# A nanobody against the bacterial regulator LiaR

A surface of short helices, strand segments and loops poses a mixed chemical problem. It presents nonpolar side chains, backbone groups and charges close together, and a binder must cover the first without stranding the others away from water. Here that surface belongs to the bacterial transcriptional regulatory protein LiaR, and the binder is a nanobody. Every structure and outcome below is computed, and none comes from measurement.

The target sequence: MDTRVMIVDDHKMFRDGLRVLINAEPDMEVVGEAVDGREAVEMARRLLPDVVVMDISMPGMNGIEAMRHLIRDRPEVKVIMLSMYSSGPLVQSVIAAGAAGYVLKGSDFAELAAAIRSARGRLGR

The starting nanobody: QVQLQESGGGLVQAGGSLRLSCAASGHTSSIKTMGWFRQAPGKEREFVGAILSIGDVTSYADSVKDRFTISRDNAKNTVYLEMNNLKPEDTAVYYCAARNLNTFPLSDEDNYKYWGQGTQVTVSS

Predicted starting complex, target first:
Amino acid sequence: MDTRVMIVDDHKMFRDGLRVLINAEPDMEVVGEAVDGREAVEMARRLLPDVVVMDISMPGMNGIEAMRHLIRDRPEVKVIMLSMYSSGPLVQSVIAAGAAGYVLKGSDFAELAAAIRSARGRLGR
Amino acid sequence: QVQLQESGGGLVQAGGSLRLSCAASGHTSSIKTMGWFRQAPGKEREFVGAILSIGDVTSYADSVKDRFTISRDNAKNTVYLEMNNLKPEDTAVYYCAARNLNTFPLSDEDNYKYWGQGTQVTVSS
Repeated sequence: MDTRVMIVDDHKMFRDGLRVLINAEPDMEVVGEAVDGREAVEMARRLLPDVVVMDISMPGMNGIEAMRHLIRDRPEVKVIMLSMYSSGPLVQSVIAAGAAGYVLKGSDFAELAAAIRSARGRLGR
Repeated sequence: QVQLQESGGGLVQAGGSLRLSCAASGHTSSIKTMGWFRQAPGKEREFVGAILSIGDVTSYADSVKDRFTISRDNAKNTVYLEMNNLKPEDTAVYYCAARNLNTFPLSDEDNYKYWGQGTQVTVSS
């Protein structure tokens, strides 16, 4: 019973790296990848992911806007935002929009993996 | 391994102020959130407030909002709880807690891995 993860980021090499790392974990799998917020919303309706890992900064529909659409469509979906930035106002706006987590892109993958597990509602023990 | 040490508890008159400190030691680089919980006699332990290291974003329980302030001194790995306009119902054992997660909400006690021994705060009328 793997956690079904969708990745949303406009940088191919970053997405490819995340896919490999997530799929190497015994309890999760990547079920879809999107390059922008509009594609992410459309794809999530079909794939029904448990967790969406989404970049904040994307051309067109940004990650916070996309998250609002995802949560409106399926309130049970858990969105973890990825960001290069750590400003308080940005983090607070992500929280207010309903994110399940906020992870810096430069951090160890273990931090993202722990956030995915925690967001799914499993106690990481 | 992380160890937490509270200090600053004591007896204070209603309307008074008190500042609690929580010093973290050990593998402190892994800590993503530090928070405060409290337990009054005969009641369940409840969330007071927490600070997320990313952006120094704070969150507070409604009962203490506008009276309590959490701040952090990164150089000392110490978090403070400044309690103002104290009331008899604030009487409790106050616990410092820490977690390695960047997930929300910050109030979920089950996500806190490390706990201090607690410090008594007594507010007399």

Numbering runs sequentially along each chain rather than following an antibody scheme. Each candidate is built from the reference, the best design so far, and compared with it. Substitutions are always in the binder.

## Candidate 1: G55R

Binder G55, in CDR2, makes a backbone-to-backbone hydrogen bond with S86 in a target loop. With G55R, the candidate is predicted to underperform the reference by a wide margin.

Arginine bonds to the target's S86 backbone and lies against S87, but the link between the two main chains is gone. Binder I54, K32 and T103 also each lose a contact. A bulky side chain here probably disturbs the seating of the loop.

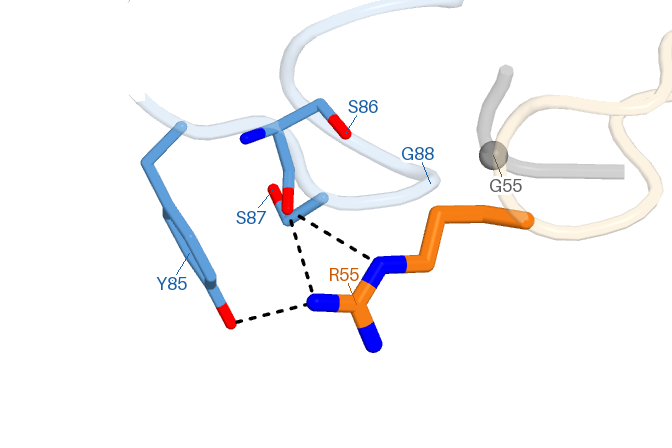
G55R beside target Y85, S86, S87 and G88, with the old side chain gray, the new one orange and target residues blue. Only one of the repeated predictions is pictured each time, with dashes for its possible hydrogen bonds; some don't hold up in repeat predictions, and the text doesn't count them.

## Candidate 2: S107D

Binder S107, in CDR3, has no lasting contact with LiaR. S107D amounts to a neutral change in the prediction and is not kept.

Aspartate also stays clear of the target. Elsewhere, binder I54 gains target V91 and L104, while binder K32 stops packing against target E111 and binder T103 loses its hydrogen bond to target S118. These shifts may cancel.

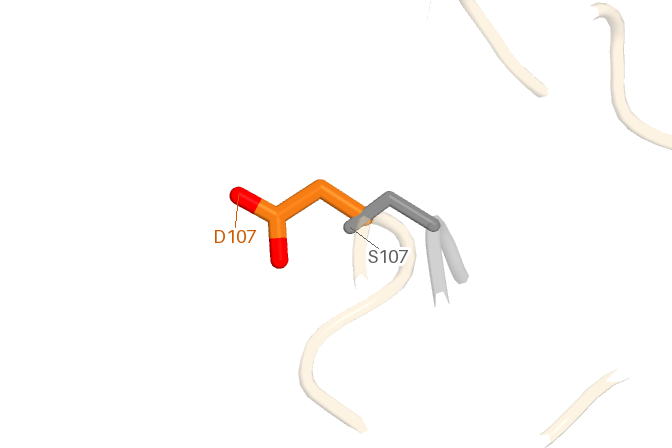
S107D, with no target residue near enough to be drawn.

## Candidate 3: F104Y

Binder F104, in CDR3, rests against target I95, A99, A100, G101 and Y102, and its backbone bonds to that of A100. F104Y makes predicted binding much weaker.

The candidate cannot be placed reliably on the target. Tyrosine adds only a hydroxyl, which suggests that this largely nonpolar patch lacks either room or a partner for it.

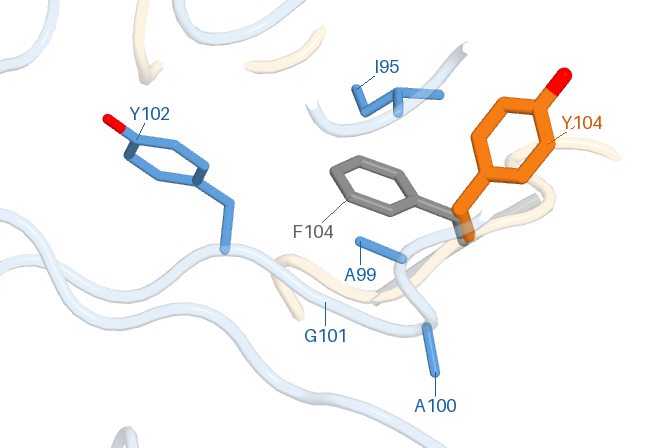
F104Y with target I95, A99, A100, G101 and Y102.

## Candidate 4: F104L

F104L replaces the same ring, which spans the target from I95 to Y102, with a smaller, branched hydrocarbon. Owing to this substitution, the modelled complex weakens sharply.

Again no dependable binding geometry emerges. Nonpolar character alone seems insufficient, and the patch probably requires the size and flat face of phenylalanine.

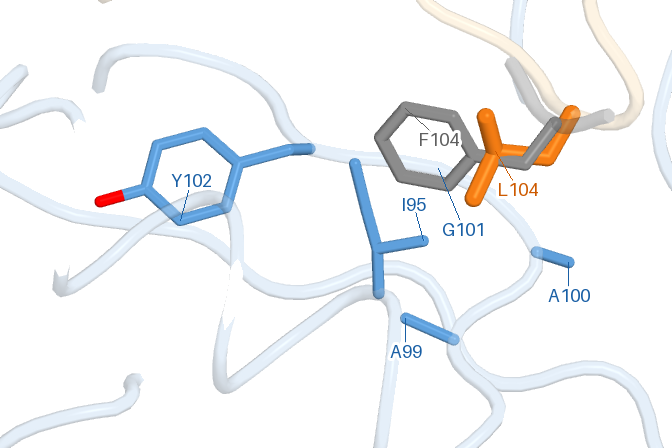
F104L with target I95, A99, A100, G101 and Y102.

## Candidate 5: L101P

Binder L101, in CDR3, lies against A114 and S118 on a target helix. L101P is predicted to reduce affinity.

Proline keeps both contacts and adds target A115, while binder I54 gains target V91 and L104. The contacts therefore do not explain the loss, though proline's rigid backbone may strain CDR3.

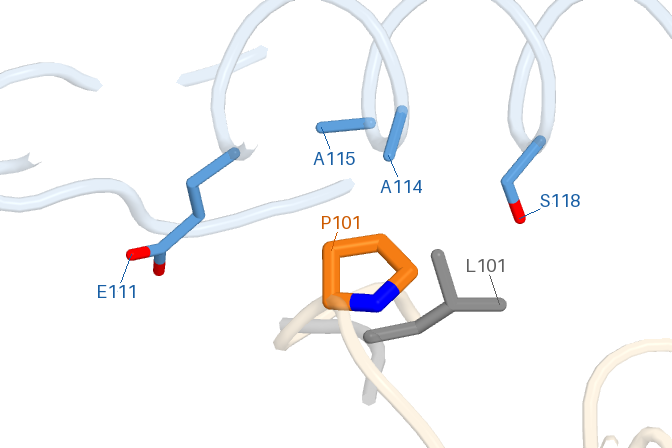
L101P with target E111, A114, A115 and S118.

## Candidate 6: V57L

Binder V57, in CDR2, touches G88 and V91 on another target helix. With V57L, the predicted interface is better than that of the reference, and this candidate takes its place.

Leucine, one carbon larger, keeps both contacts and reaches target Q92. Binder N102 now packs against target Y102, and binder I54 against target V91 and L104, while the K32 packing and T103 hydrogen bond lapse. The I54 gains have appeared before without benefit, so fuller coverage of the helix is the likelier cause.

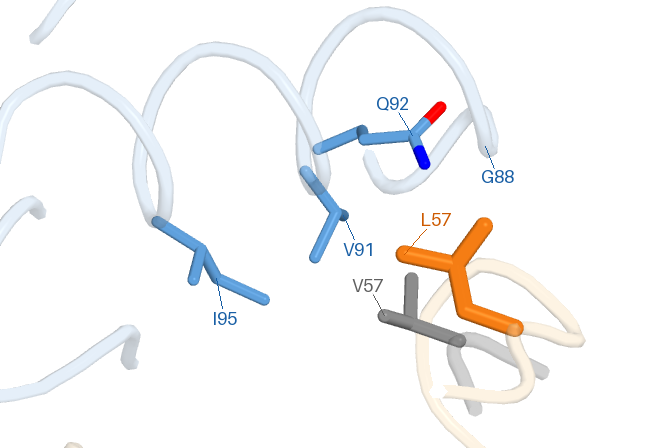
V57L with target G88, V91, Q92 and I95.

## Candidate 7: G55P

G55P puts a rigid ring where glycine bonds to the target's S86 backbone. The candidate is predicted to fall far short of the reference.

Proline meets target S87, G88 and V91, but the hydrogen bond disappears, and binder I54 lets go of target S86, V91 and Y102. Proline has no amide hydrogen and few available conformations, so it probably cannot reproduce glycine's geometry.

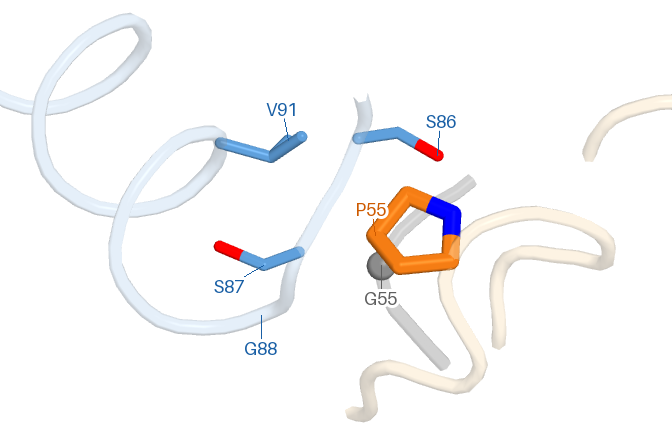
G55P with target S86, S87, G88 and V91.

## Candidate 8: F104L

F104L is now made alongside L57. In this reference, binder F104 holds its earlier contacts plus a backbone hydrogen bond to target R122. The predicted result is a severe setback.

Once more the binder finds no trustworthy placement. The improved CDR2 apparently cannot compensate for the missing ring.

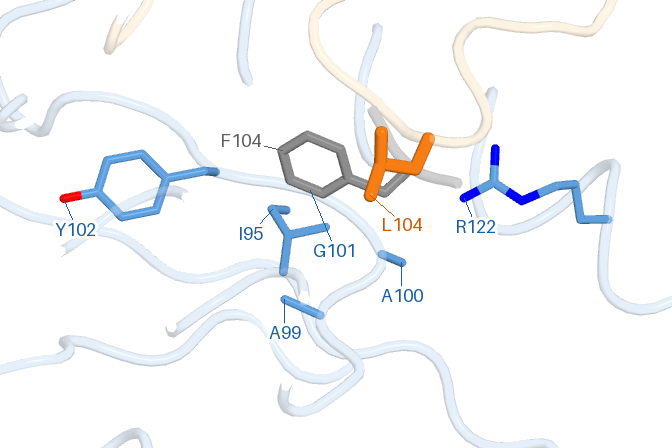
F104L with target I95, A99, A100, G101, Y102 and R122.

## Candidate 9: G55A

G55A adds just a methyl group to the residue that bonds to the target's S86 backbone. It makes predicted binding weaker, though less drastically than proline does.

Alanine only grazes target S86 and G88, the hydrogen bond is lost, and binder I54 leaves target L104. The position may need a close approach or a backbone conformation that any side chain hinders.

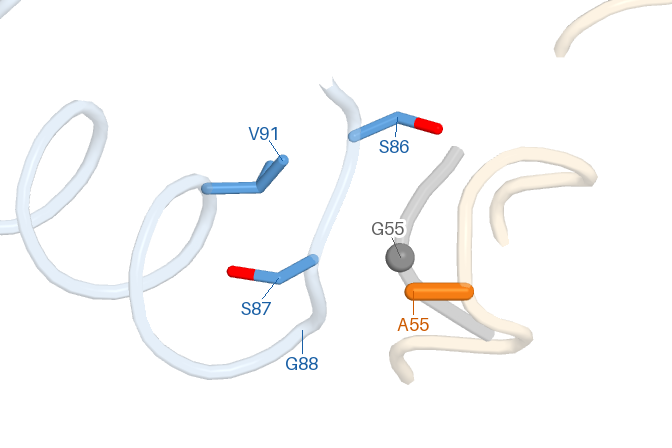
G55A with target S86, S87, G88 and V91.

## Candidate 10: S53R, T103L and S107D

Binder S53 in CDR2 and S107 in CDR3 have no stable target contacts, while T103 in CDR3 touches target A115. With S53R, T103L and S107D together, the modelled complex strengthens, and all three enter the reference.

R53 and D107 remain off the target, whereas L103 covers both A115 and S118. Binder L101 gains target E111, and binder N102 adds a hydrogen bond to the backbone of target Y102. Leucine plausibly suits this helix face of small residues, and S107D was neutral in an earlier background, but the credit belongs to the set.

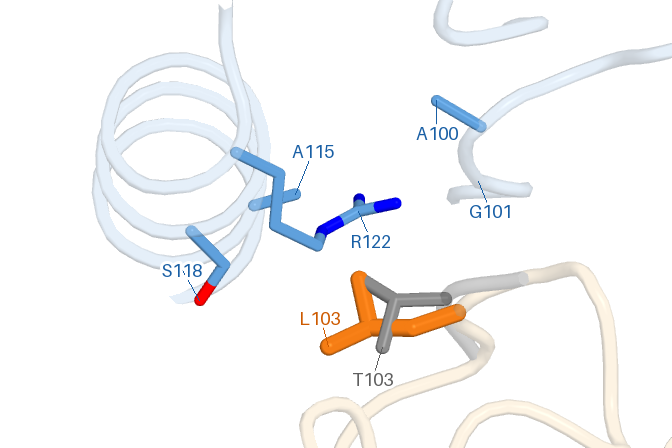
T103L with target A100, G101, A115, S118 and R122.

## Candidate 11: D108L

Binder D108, in CDR3, just brushes target R122 and R125. D108L is predicted to leave affinity about the same, and aspartate stays.

Leucine makes no persistent contact. An acid seems the natural partner for two arginines, but such a loose pairing probably contributes little in this design.

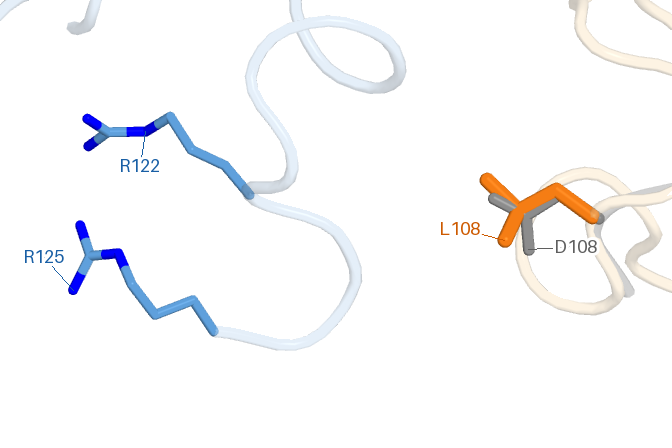
D108L with target R122 and R125.

## Candidate 12: G55A, L101F and L103V

Binder G55 bonds to target S86, binder L101 touches target E111 and A114, and binder L103 covers target A115 and S118. With G55A, L101F and L103V, the predicted interface is far worse than that of the reference.

A55 merely skims the target loop, F101 meets target A114, A115 and S118, and V103 keeps leucine's partners. Binder N102 loses its packing and one hydrogen bond with target Y102. Binder N111 replaces binder R99 in bonding to target S118, and binder K32 packs against target E111 again. G55A is unfavorable alone and probably contributes, but the other two cannot be judged separately.

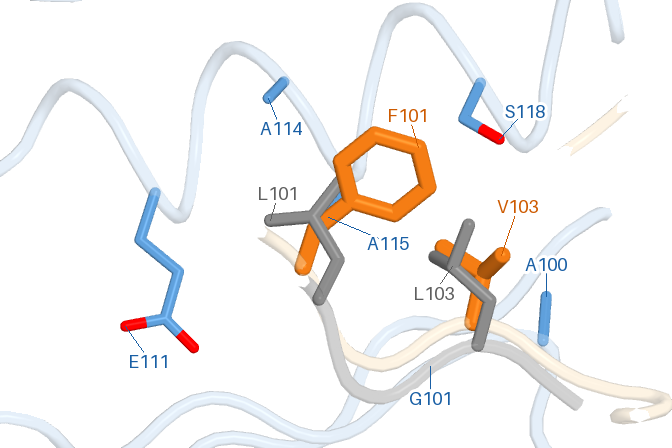
L101F and L103V with target A100, G101, E111, A114, A115 and S118.

## Candidate 13: L101I, N102E and F104E

L101I, N102E and F104E alter the CDR3 residues that respectively touch target E111 and A114, bond to target Y102, and cover the patch around target I95. The candidate is predicted to perform far below the reference.

Its position on LiaR is too uncertain to assign contacts. Placing a charge on the nonpolar patch is a likely cause, although no substitution is isolated here.

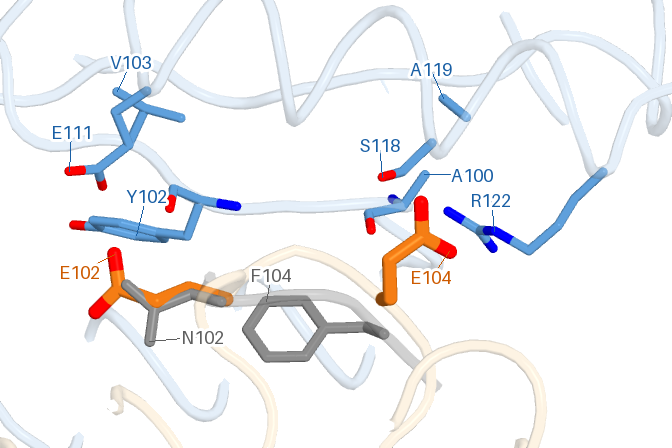
F104E and N102E, laid onto the earlier design's pose, near target A100, Y102, V103, E111, S118, A119 and R122.

## Candidate 14: I54L, G55P and F104I

Binder I54 nestles against target S86, V91, Y102 and L104, binder G55 bonds to target S86, and binder F104 covers the I95 patch. I54L, G55P and F104I together amount to a major predicted setback.

No credible arrangement of the complex results. G55P is already very unfavorable alone, so this says little about I54L.

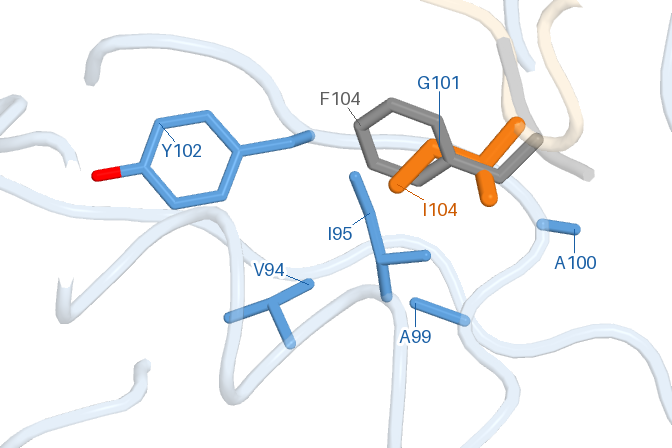
F104I with target V94, I95, A99, A100, G101 and Y102.

## Candidate 15: F104I

F104I alone exchanges the ring lying on target I95 and A99 through Y102 for a side chain that branches near the backbone. It makes predicted binding much weaker.

The binder again has no well-defined placement. Like leucine, isoleucine probably cannot match the ring's broad, flat surface.

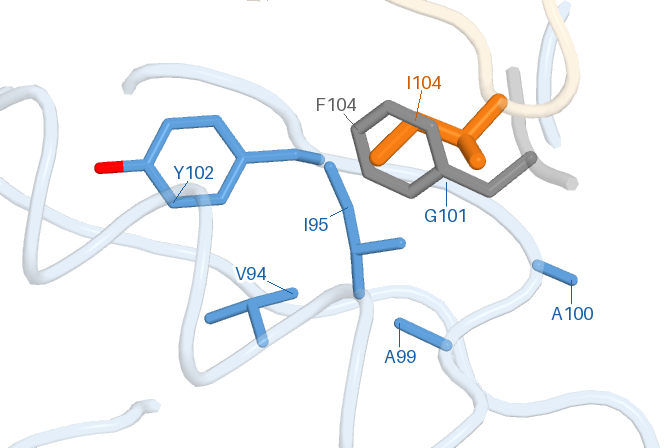
F104I with target V94, I95, A99, A100, G101 and Y102.

## Candidate 16: G55S

G55S introduces a small polar side chain at the backbone link to target S86. As a result, the modelled complex weakens greatly.

Serine makes only glancing contact with target S86, S87, G88 and V91, and binder L57 loses target G88. The hydroxyl does not replace the missing hydrogen bond, which supports the inference that this position needs glycine's geometry.

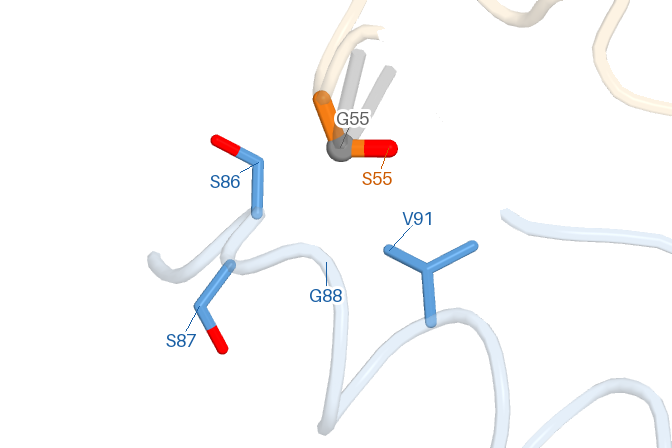
G55S with target S86, S87, G88 and V91.

## Candidate 17: R99Q

Binder R99, in CDR3, hydrogen-bonds to target S118. R99Q is predicted to enhance affinity and is kept.

Glutamine has no steady partner on LiaR, so its contacts do not explain the gain. Removing a positive charge may ease the approach to the helix bearing target R122, but that is conjecture.

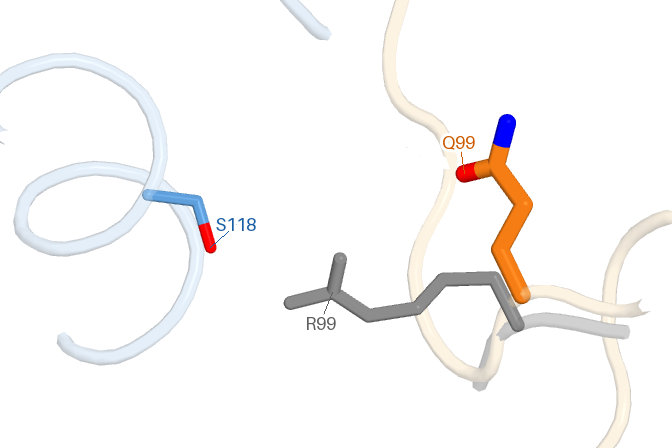
R99Q with target S118.

## What LiaR asks of a binder

The best design is candidate 17, which carries S53R, V57L, R99Q, T103L and S107D. It has a confidently modelled interface and is predicted to bind far better than the starting nanobody.

Its sequence: QVQLQESGGGLVQAGGSLRLSCAASGHTSSIKTMGWFRQAPGKEREFVGAILRIGDLTSYADSVKDRFTISRDNAKNTVYLEMNNLKPEDTAVYYCAAQNLNLFPLDDEDNYKYWGQGTQVTVSS

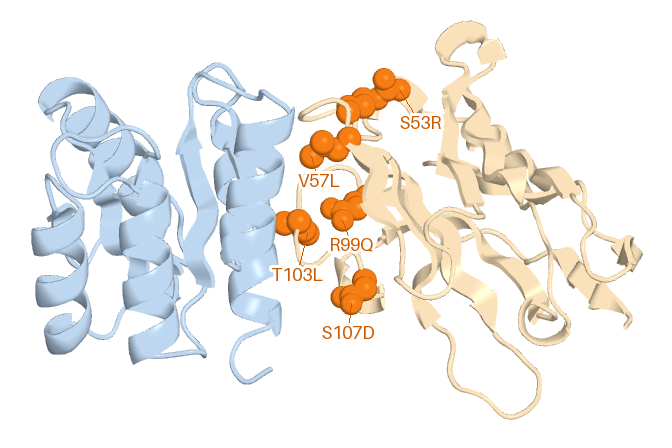
The final complex, with the target pale blue, the binder pale orange and side chains that differ from the start as orange spheres.

The predictions favor two fixed points in the binder: F104 on the nonpolar patch around target I95, and G55 against the backbone of target S86. Around them, they favor aliphatic side chains, with binder I54 among target V91, Y102 and L104, binder L57 reaching target Q92, and binder L101 and L103 along target A114, A115 and S118. Binder N102 ties CDR3 to the backbone of target Y102. The support for I54, N102 and L103 rests on contacts and combined substitutions.

At the rim, binder K32 forms a salt bridge with target E111, binder D108 with target R122, and binder D110 with target R122 and R125. Only D108 is tested, and it appears dispensable before R99Q.

The predictions disfavor every replacement tried at binder positions 55 and 104, as well as proline at 101, and they prefer glutamine to arginine at 99. Overall, they favor an intact backbone pairing and well-fitted nonpolar surface over the mere addition of contacts.